Q: How does the starting nanobody sit on its target, ribosomal protein eL22-like 1?

The target is: MAPQKDKKPKKSTWRFHLDLTHPVEDGIFDSGNFEQFLREKVKVNGKTGNLGNVVHIERLKNKITVVSEKQFSKRYLKYLTKKYLKKNNLRDWLRVVASDKETYELRYFQISQDEDGSESED

The starting binder is: EVQLVESGGGLVQTGGSLRLSCTASGSLLDFLVMGWYRQVPGTQYELVAGIPLSGRTFYEDSVKGRFTISRDNAKNTLYLQMNSLKPEDTGMYYCAGFRPFTRRNSWGQGTQVTVSS

The predicted pose of the binder on its target:
Amino acid sequence: MAPQKDKKPKKSTWRFHLDLTHPVEDGIFDSGNFEQFLREKVKVNGKTGNLGNVVHIERLKNKITVVSEKQFSKRYLKYLTKKYLKKNNLRDWLRVVASDKETYELRYFQISQDEDGSESED
Amino acid sequence: EVQLVESGGGLVQTGGSLRLSCTASGSLLDFLVMGWYRQVPGTQYELVAGIPLSGRTFYEDSVKGRFTISRDNAKNTLYLQMNSLKPEDTGMYYCAGFRPFTRRNSWGQGTQVTVSS
């Protein structure tokens, strides 16, 4: 007998986090300004400035969460974060480092090779 | 603009110690974070250690346990105590500080550290 079709959930929501705790507590990073930068720079359908109901950006204390109803890569979030650091002359002090599969953290130093391996591609 | 002047570099044998000083022309409290960078000839600057206003120090893995960053706010001086020095610690060491209003780094002119085998 032919097997039944497997039920596989399709990913329809992408969720990533940015942990800004240390640089914010140290006073060198403005999380509110960064949140606004993300709202202005995230592209939806190839256009910036129009998040609508597709992308939701939330800041709670020193952590930002990005939730997208359209495909959104963790690497794209890293790109935008690096762009912000460069614009604000913070590349000399801060690096964007993966702390787990869904989270980046701003740190003063790059994490070990093992952590870099977990940040690798799809 | 606040000036930063490093001193205390020199020639030392492997296993030796040096203490670097960085004296500011103004208050160290005017910087959000201060630190030490080093440059081995032909390479890029690397952040070695830092101390933000909070006092929560941080270090590159290769110097952790051997180097200690500290500051004396009354003397407007930042220190880097370097123990158990290795030839790979040889380089030009720079004091740097990140300023809040300009959001720019101030740099010293550097002090040479040479560790002989």

A: It sits mostly on target loops. Binder Val33, Tyr37, Leu47, Ala96, Phe98 and Asn105 surround target Trp93, while CDR2 reaches target Asp26, Tyr108 and Phe109. Numbering is sequential along each chain, not by an antibody scheme. Structures and outcomes alike are computed rather than measured, each effect reflecting how a model rates the predicted interface.

Q: The first round swaps binder residues with p.Arg56Gly and p.Arg103Lys. What happens?

A: It is a predicted loss, so the start remains the incumbent, the best design so far. Arg56 in CDR2 forms a salt bridge with target Asp26, and the backbone of Arg103 in CDR3 hydrogen-bonds to target Asn89. The variant cannot be placed reliably, so its contacts offer no explanation.

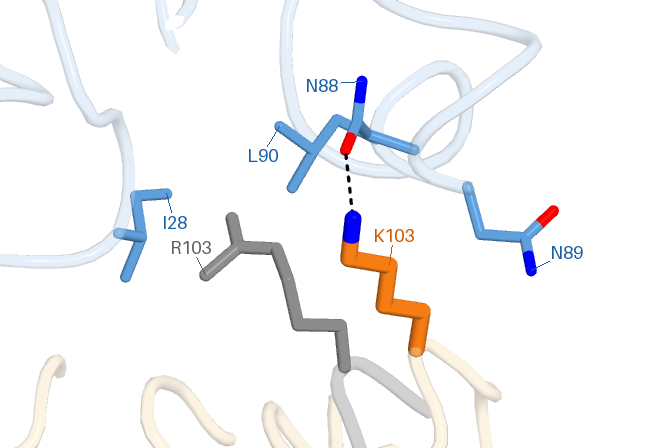
The p.Arg103Lys swap, old side chain gray and new orange, with target Ile28, Asn88, Asn89 and Leu90 in blue. Here and below, any dashes link polar atoms that lie close in one sampled model; the description keeps to bonds found in a majority of the models.

Q: What about p.Val33Ile with p.Phe98Tyr?

A: Predicted binding is stronger, and this becomes the incumbent. In CDR1, Ile33 keeps valine's packing against target Ile28 and Trp93 and also reaches Tyr108. In CDR3, Tyr98 still lies against target Asn89, Leu90 and Trp93, adding a hydrogen bond to the Asn88 backbone. An extra methyl group and a hydroxyl plausibly extend an existing fit, though neither is tested alone.

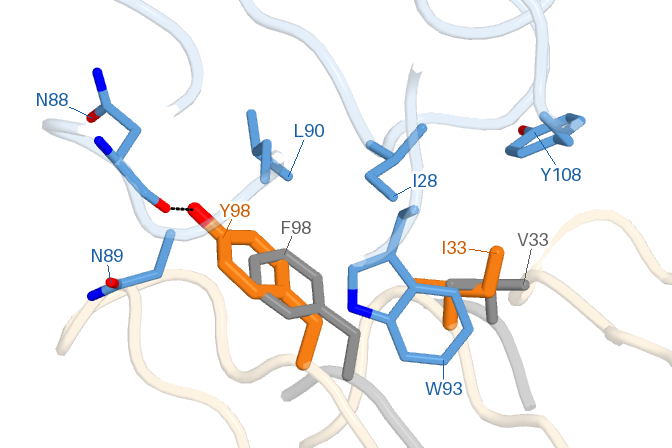
The p.Phe98Tyr and p.Val33Ile swaps, with target Ile28, Asn88, Trp93 and Tyr108.

Q: How do p.Leu32Glu and p.Tyr98Ser fare?

A: They bring a large predicted loss. Glu32 in CDR1 meets target Ile28 as leucine does, but sets a charge beside a hydrophobic group. Ser98 hydrogen-bonds to target Trp93 while giving up Asn88, Asn89 and Leu90. Elsewhere, despite some new packing, binder Asn105 loses its bonds to target Asn89 and Asp92, suggesting that the disturbance spreads.

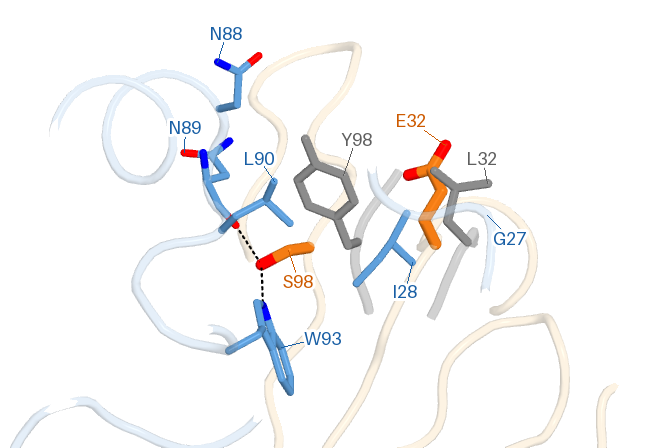
The p.Tyr98Ser and p.Leu32Glu swaps, with target Ile28, Asn89, Leu90 and Trp93.

Q: And p.Ser54Tyr with p.Arg103Tyr?

A: That design is less likely to bind, by the model. Ser54 in CDR2 hydrogen-bonds to target Asp26, whereas tyrosine only grazes Glu25 and Asp26. Tyr103 keeps the backbone bond to target Asn89, but merely rests against Asn88, where the incumbent's arginine makes a hydrogen bond. Bulky rings may suit these polar spots poorly, though either swap could be responsible.

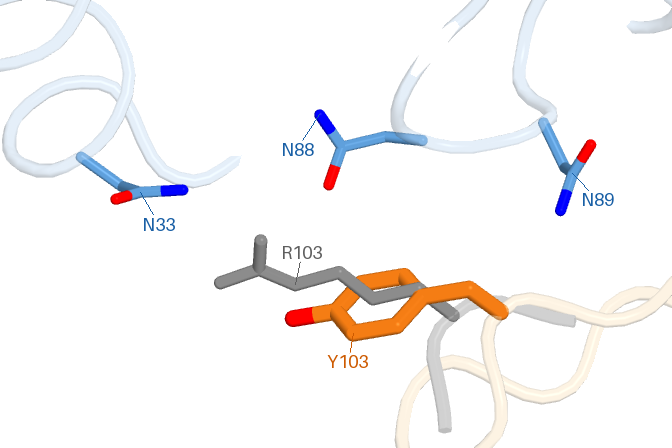
The p.Arg103Tyr swap, with target Asn33, Asn88 and Asn89.

Q: What comes of p.Arg99Glu and p.Phe101Val?

A: The pair is predicted to be neutral, and the incumbent stays. Neither CDR3 position has a lasting contact with the target before or after, which probably explains why a reversed charge and a lost ring matter so little.

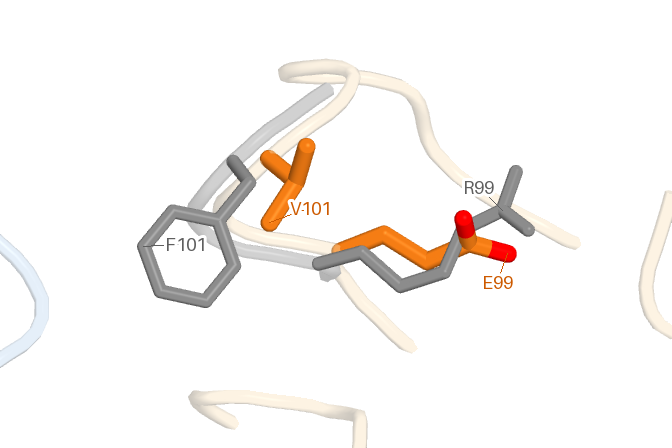
The p.Arg99Glu and p.Phe101Val swaps, with no target residue near enough to draw.

Q: Suppose the swaps are p.Ile33Lys, p.Arg56Asn and p.Arg103Gln?

A: Predicted binding is much weaker, and no dependable pose emerges. The original residues hold target Ile28, Trp93 and Tyr108 through Ile33, Asp26 through Arg56, and Asn88 and Asn89 through Arg103. Burying lysine's charge in that hydrophobic cluster is a plausible cause, but it is not isolated.

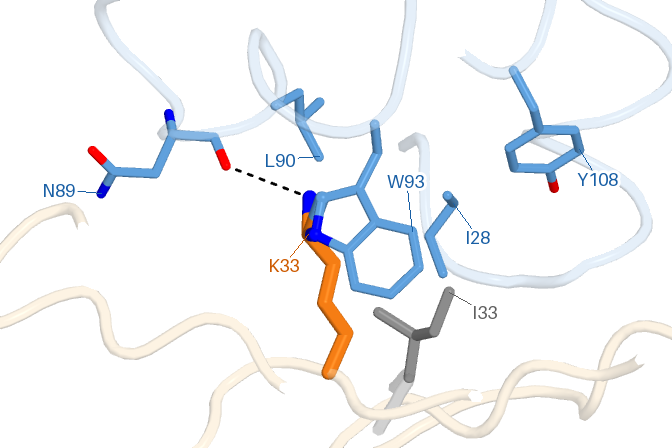
The p.Ile33Lys swap, with target Ile28, Trp93 and Tyr108.

Q: What do p.Pro52Tyr, p.Ser54Tyr and p.Tyr98Phe do together?

A: They are predicted to be strongly deleterious, leaving the binder's placement uncertain. In the incumbent, compact Pro52 and Ser54 sit against target Asp26, and large rings may crowd that part of CDR2. Phe98 also lacks the hydroxyl for bonding to target Asn88, although the starting design docks without it.

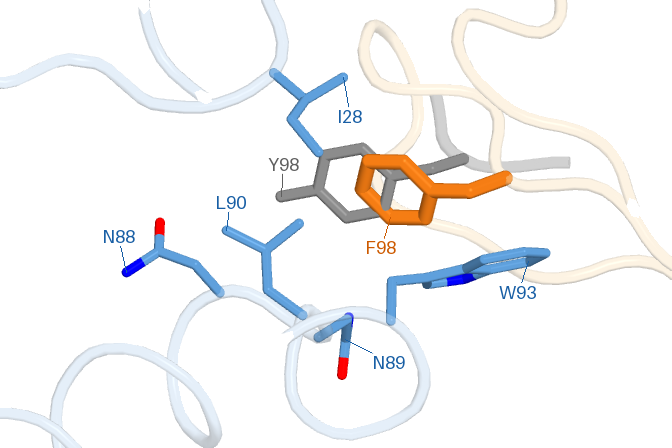
The p.Tyr98Phe swap, with target Asn88, Asn89, Leu90 and Trp93.

Q: How does the round with p.Leu28Ile, p.Arg56Ser and p.Pro100Arg go?

A: It yields a predicted gain, and all three swaps enter the incumbent. Binder positions 28 in CDR1 and 100 in CDR3 make no consistent target contact in either form. Ser56 gives up the salt bridge and only brushes target Asp26. The contacts do not explain the gain, but they show that this bridge is dispensable here.

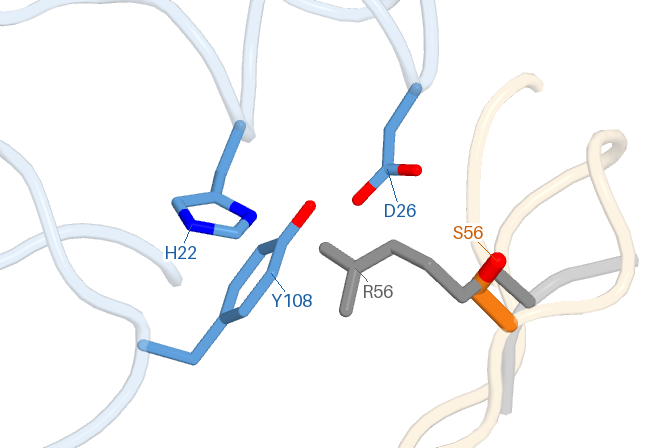
The p.Arg56Ser swap, with target His22, Asp26 and Tyr108.

Q: What follows from p.Tyr59Lys and p.Asn105Arg?

A: The model makes this variant far less likely to bind and cannot settle on a pose. Tyr59 in CDR2 only skims target Phe109, but Asn105 in CDR3 hydrogen-bonds to target Asp92, Trp93 and the Asn89 backbone. Arginine might seem a natural partner for aspartate, yet it is probably too long to reproduce the small amide's network. The lysine may contribute too.

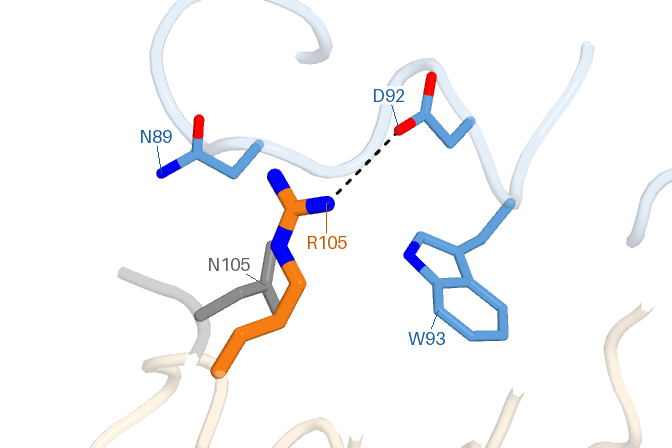
The p.Asn105Arg swap, with target Asn89, Asp92 and Trp93.

Q: And p.Met34Tyr with p.Pro52Tyr?

A: A large predicted loss results, with no trustworthy arrangement to inspect. Met34 in CDR1 has only a glancing contact with target Trp93, while Pro52 rests on target Asp26. Tyrosine at 52 again accompanies a loss, so proline's size or rigidity may matter, though a ring at 34 could also strain the binder's fold.

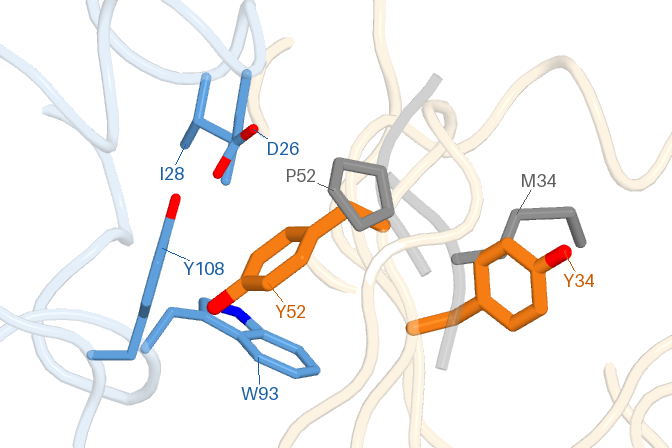
The p.Pro52Tyr and p.Met34Tyr swaps, with target Asp26, Ile28, Trp93 and Tyr108.

Q: What about p.Met34Leu and p.Ser54Asn?

A: Predicted binding is essentially unchanged, and neither is carried forward. Leu34 grazes target Trp93 much as methionine does. Asn54 trades serine's hydrogen bond to target Asp26 for faint contact with Glu25 and Asp26, which suggests that this bond is not essential.

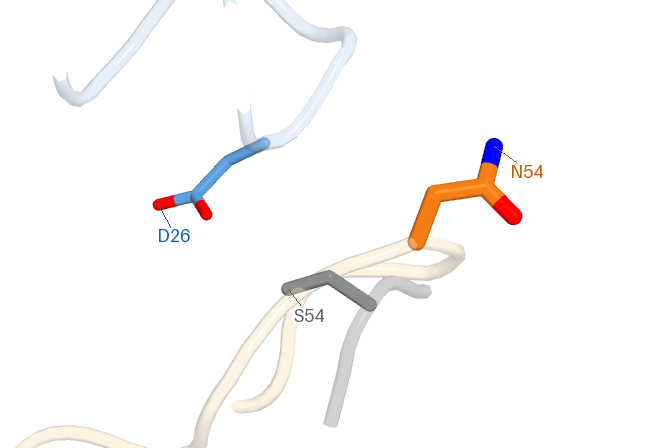
The p.Ser54Asn swap, with target Asp26.

Q: How do p.Ile33Thr and p.Ala96Glu compare with the incumbent?

A: They are predicted to be highly deleterious, and the complex no longer takes a clear shape. Ile33 and CDR3's Ala96 both lie against target Trp93 in the incumbent. Threonine offers less hydrophobic surface, and glutamate brings bulk and charge where a methyl group fits, so either could spoil the pocket.

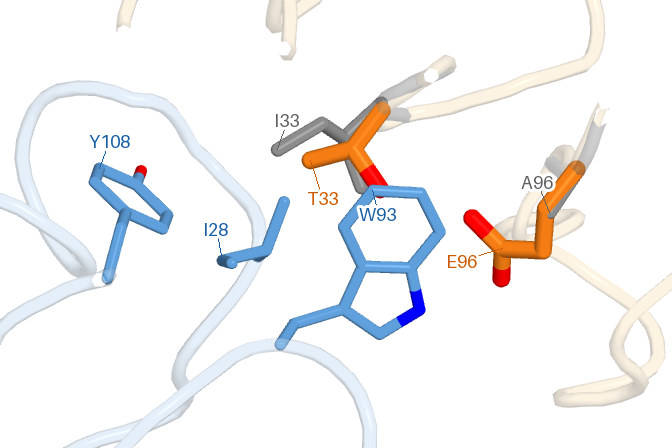
The p.Ile33Thr and p.Ala96Glu swaps laid onto the incumbent's pose, with target Ile28, Trp93 and Tyr108.

Q: What is the effect of p.Asp30Ser, p.Pro52Leu and p.Tyr98Arg?

A: Binding is predicted to be far weaker, with the new contacts too uncertain to describe. Asp30 in CDR1 has no stable target partner, so suspicion falls more on removing Pro52 from target Asp26 and the Tyr98 ring from target Asn89, Leu90 and Trp93.

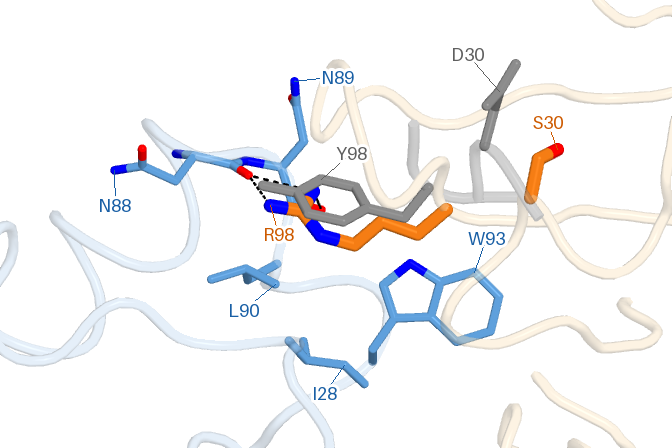
The p.Tyr98Arg and p.Asp30Ser swaps, with target Ile28, Asn89, Leu90 and Trp93.

Q: Where do p.Gly35Leu and p.Ser54Arg lead?

A: To a large predicted loss. Leu35 in CDR1 presses on target Trp93, which glycine hardly reaches. Arg54 replaces serine's bond to target Asp26 with packing there and a bond to the Glu25 backbone. However, binder Ile33 loses target Tyr108, and framework Tyr37 loses its packing on target Trp93 and its bond to the Asp92 backbone. Added bulk may wedge the pocket open, making one contact at the expense of others.

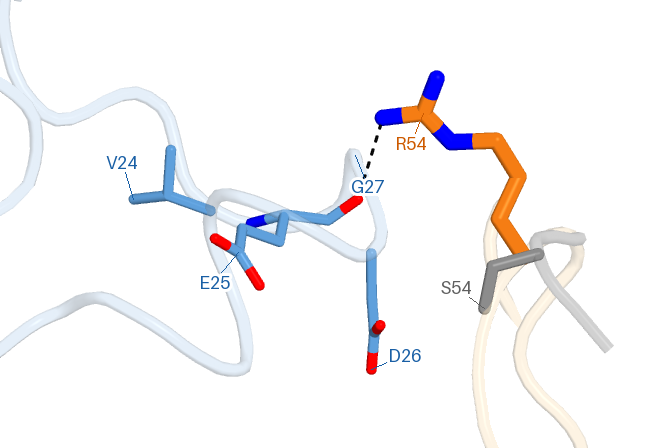
The p.Ser54Arg swap, with target Val24, Glu25, Asp26 and Gly27.

Q: What happens with p.Ser54Pro, p.Phe58Val and p.Tyr98Asp?

A: By the model, the design is much less likely to bind, and it finds no convincing position. Proline lacks serine's hydroxyl for target Asp26, valine removes the CDR2 ring lying against target Tyr108 and Phe109, and aspartate puts a short, charged group in place of the ring on target Leu90 and Trp93. Lost aromatic packing is a reasonable guess at the cause.

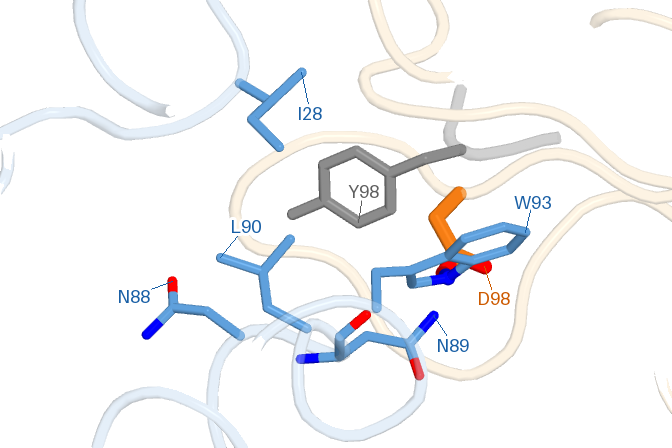
The p.Tyr98Asp swap, with target Asn88, Asn89, Leu90 and Trp93.

Q: And p.Tyr59Glu with p.Tyr98Arg?

A: The predicted loss is large. Glu59, like tyrosine, scarcely meets target Phe109. Arg98 bonds to the backbones of target Asn88 and Asn89 and still contacts Leu90 and Trp93, but binder Leu32 loses target Ile28. A flexible, charged chain may be a poor substitute for a flat ring even with good hydrogen bonds, though Glu59 could share the blame.

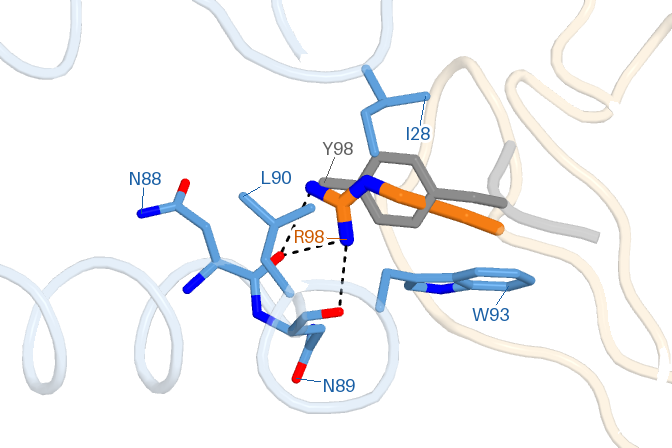
The p.Tyr98Arg swap, with target Ile28, Asn88, Asn89, Leu90 and Trp93.

Q: Which design comes out best overall?

A: The incumbent from round eight, carrying p.Leu28Ile, p.Val33Ile, p.Arg56Ser, p.Phe98Tyr and p.Pro100Arg. Its predicted binding is much stronger than the start's, with moderate confidence in the modelled interface.

Its sequence is: EVQLVESGGGLVQTGGSLRLSCTASGSILDFLIMGWYRQVPGTQYELVAGIPLSGSTFYEDSVKGRFTISRDNAKNTLYLQMNSLKPEDTGMYYCAGYRRFTRRNSWGQGTQVTVSS

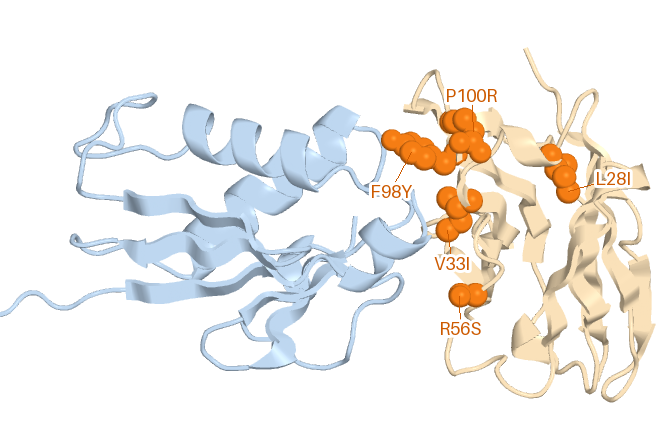
The final complex, target pale blue and binder pale orange, with side chains that differ from the start as orange spheres.

Q: So what does this target want from a binder?

A: The predictions favor a snug, largely hydrophobic pocket around target Trp93, edged with hydrogen bonds. On the binder, that means isoleucine at 33, tyrosine at 98, small residues at 35 and 96, and a short amide at 105. Framework Tyr37 and Leu47 also line the pocket, though neither is varied.

Around it, they favor keeping hydrophobic Leu32 on target Ile28, aromatic Phe58 on target Tyr108 and Phe109, compact Pro52 on target Asp26, and Arg103 bonded to target Asn88 and Asn89. Polar bonds to target Asp26 appear more negotiable. They disfavor charge or crowding in the pocket, bulk at 52, and losing the ring at 98. Because every round combines swaps, each single-position preference remains an inference.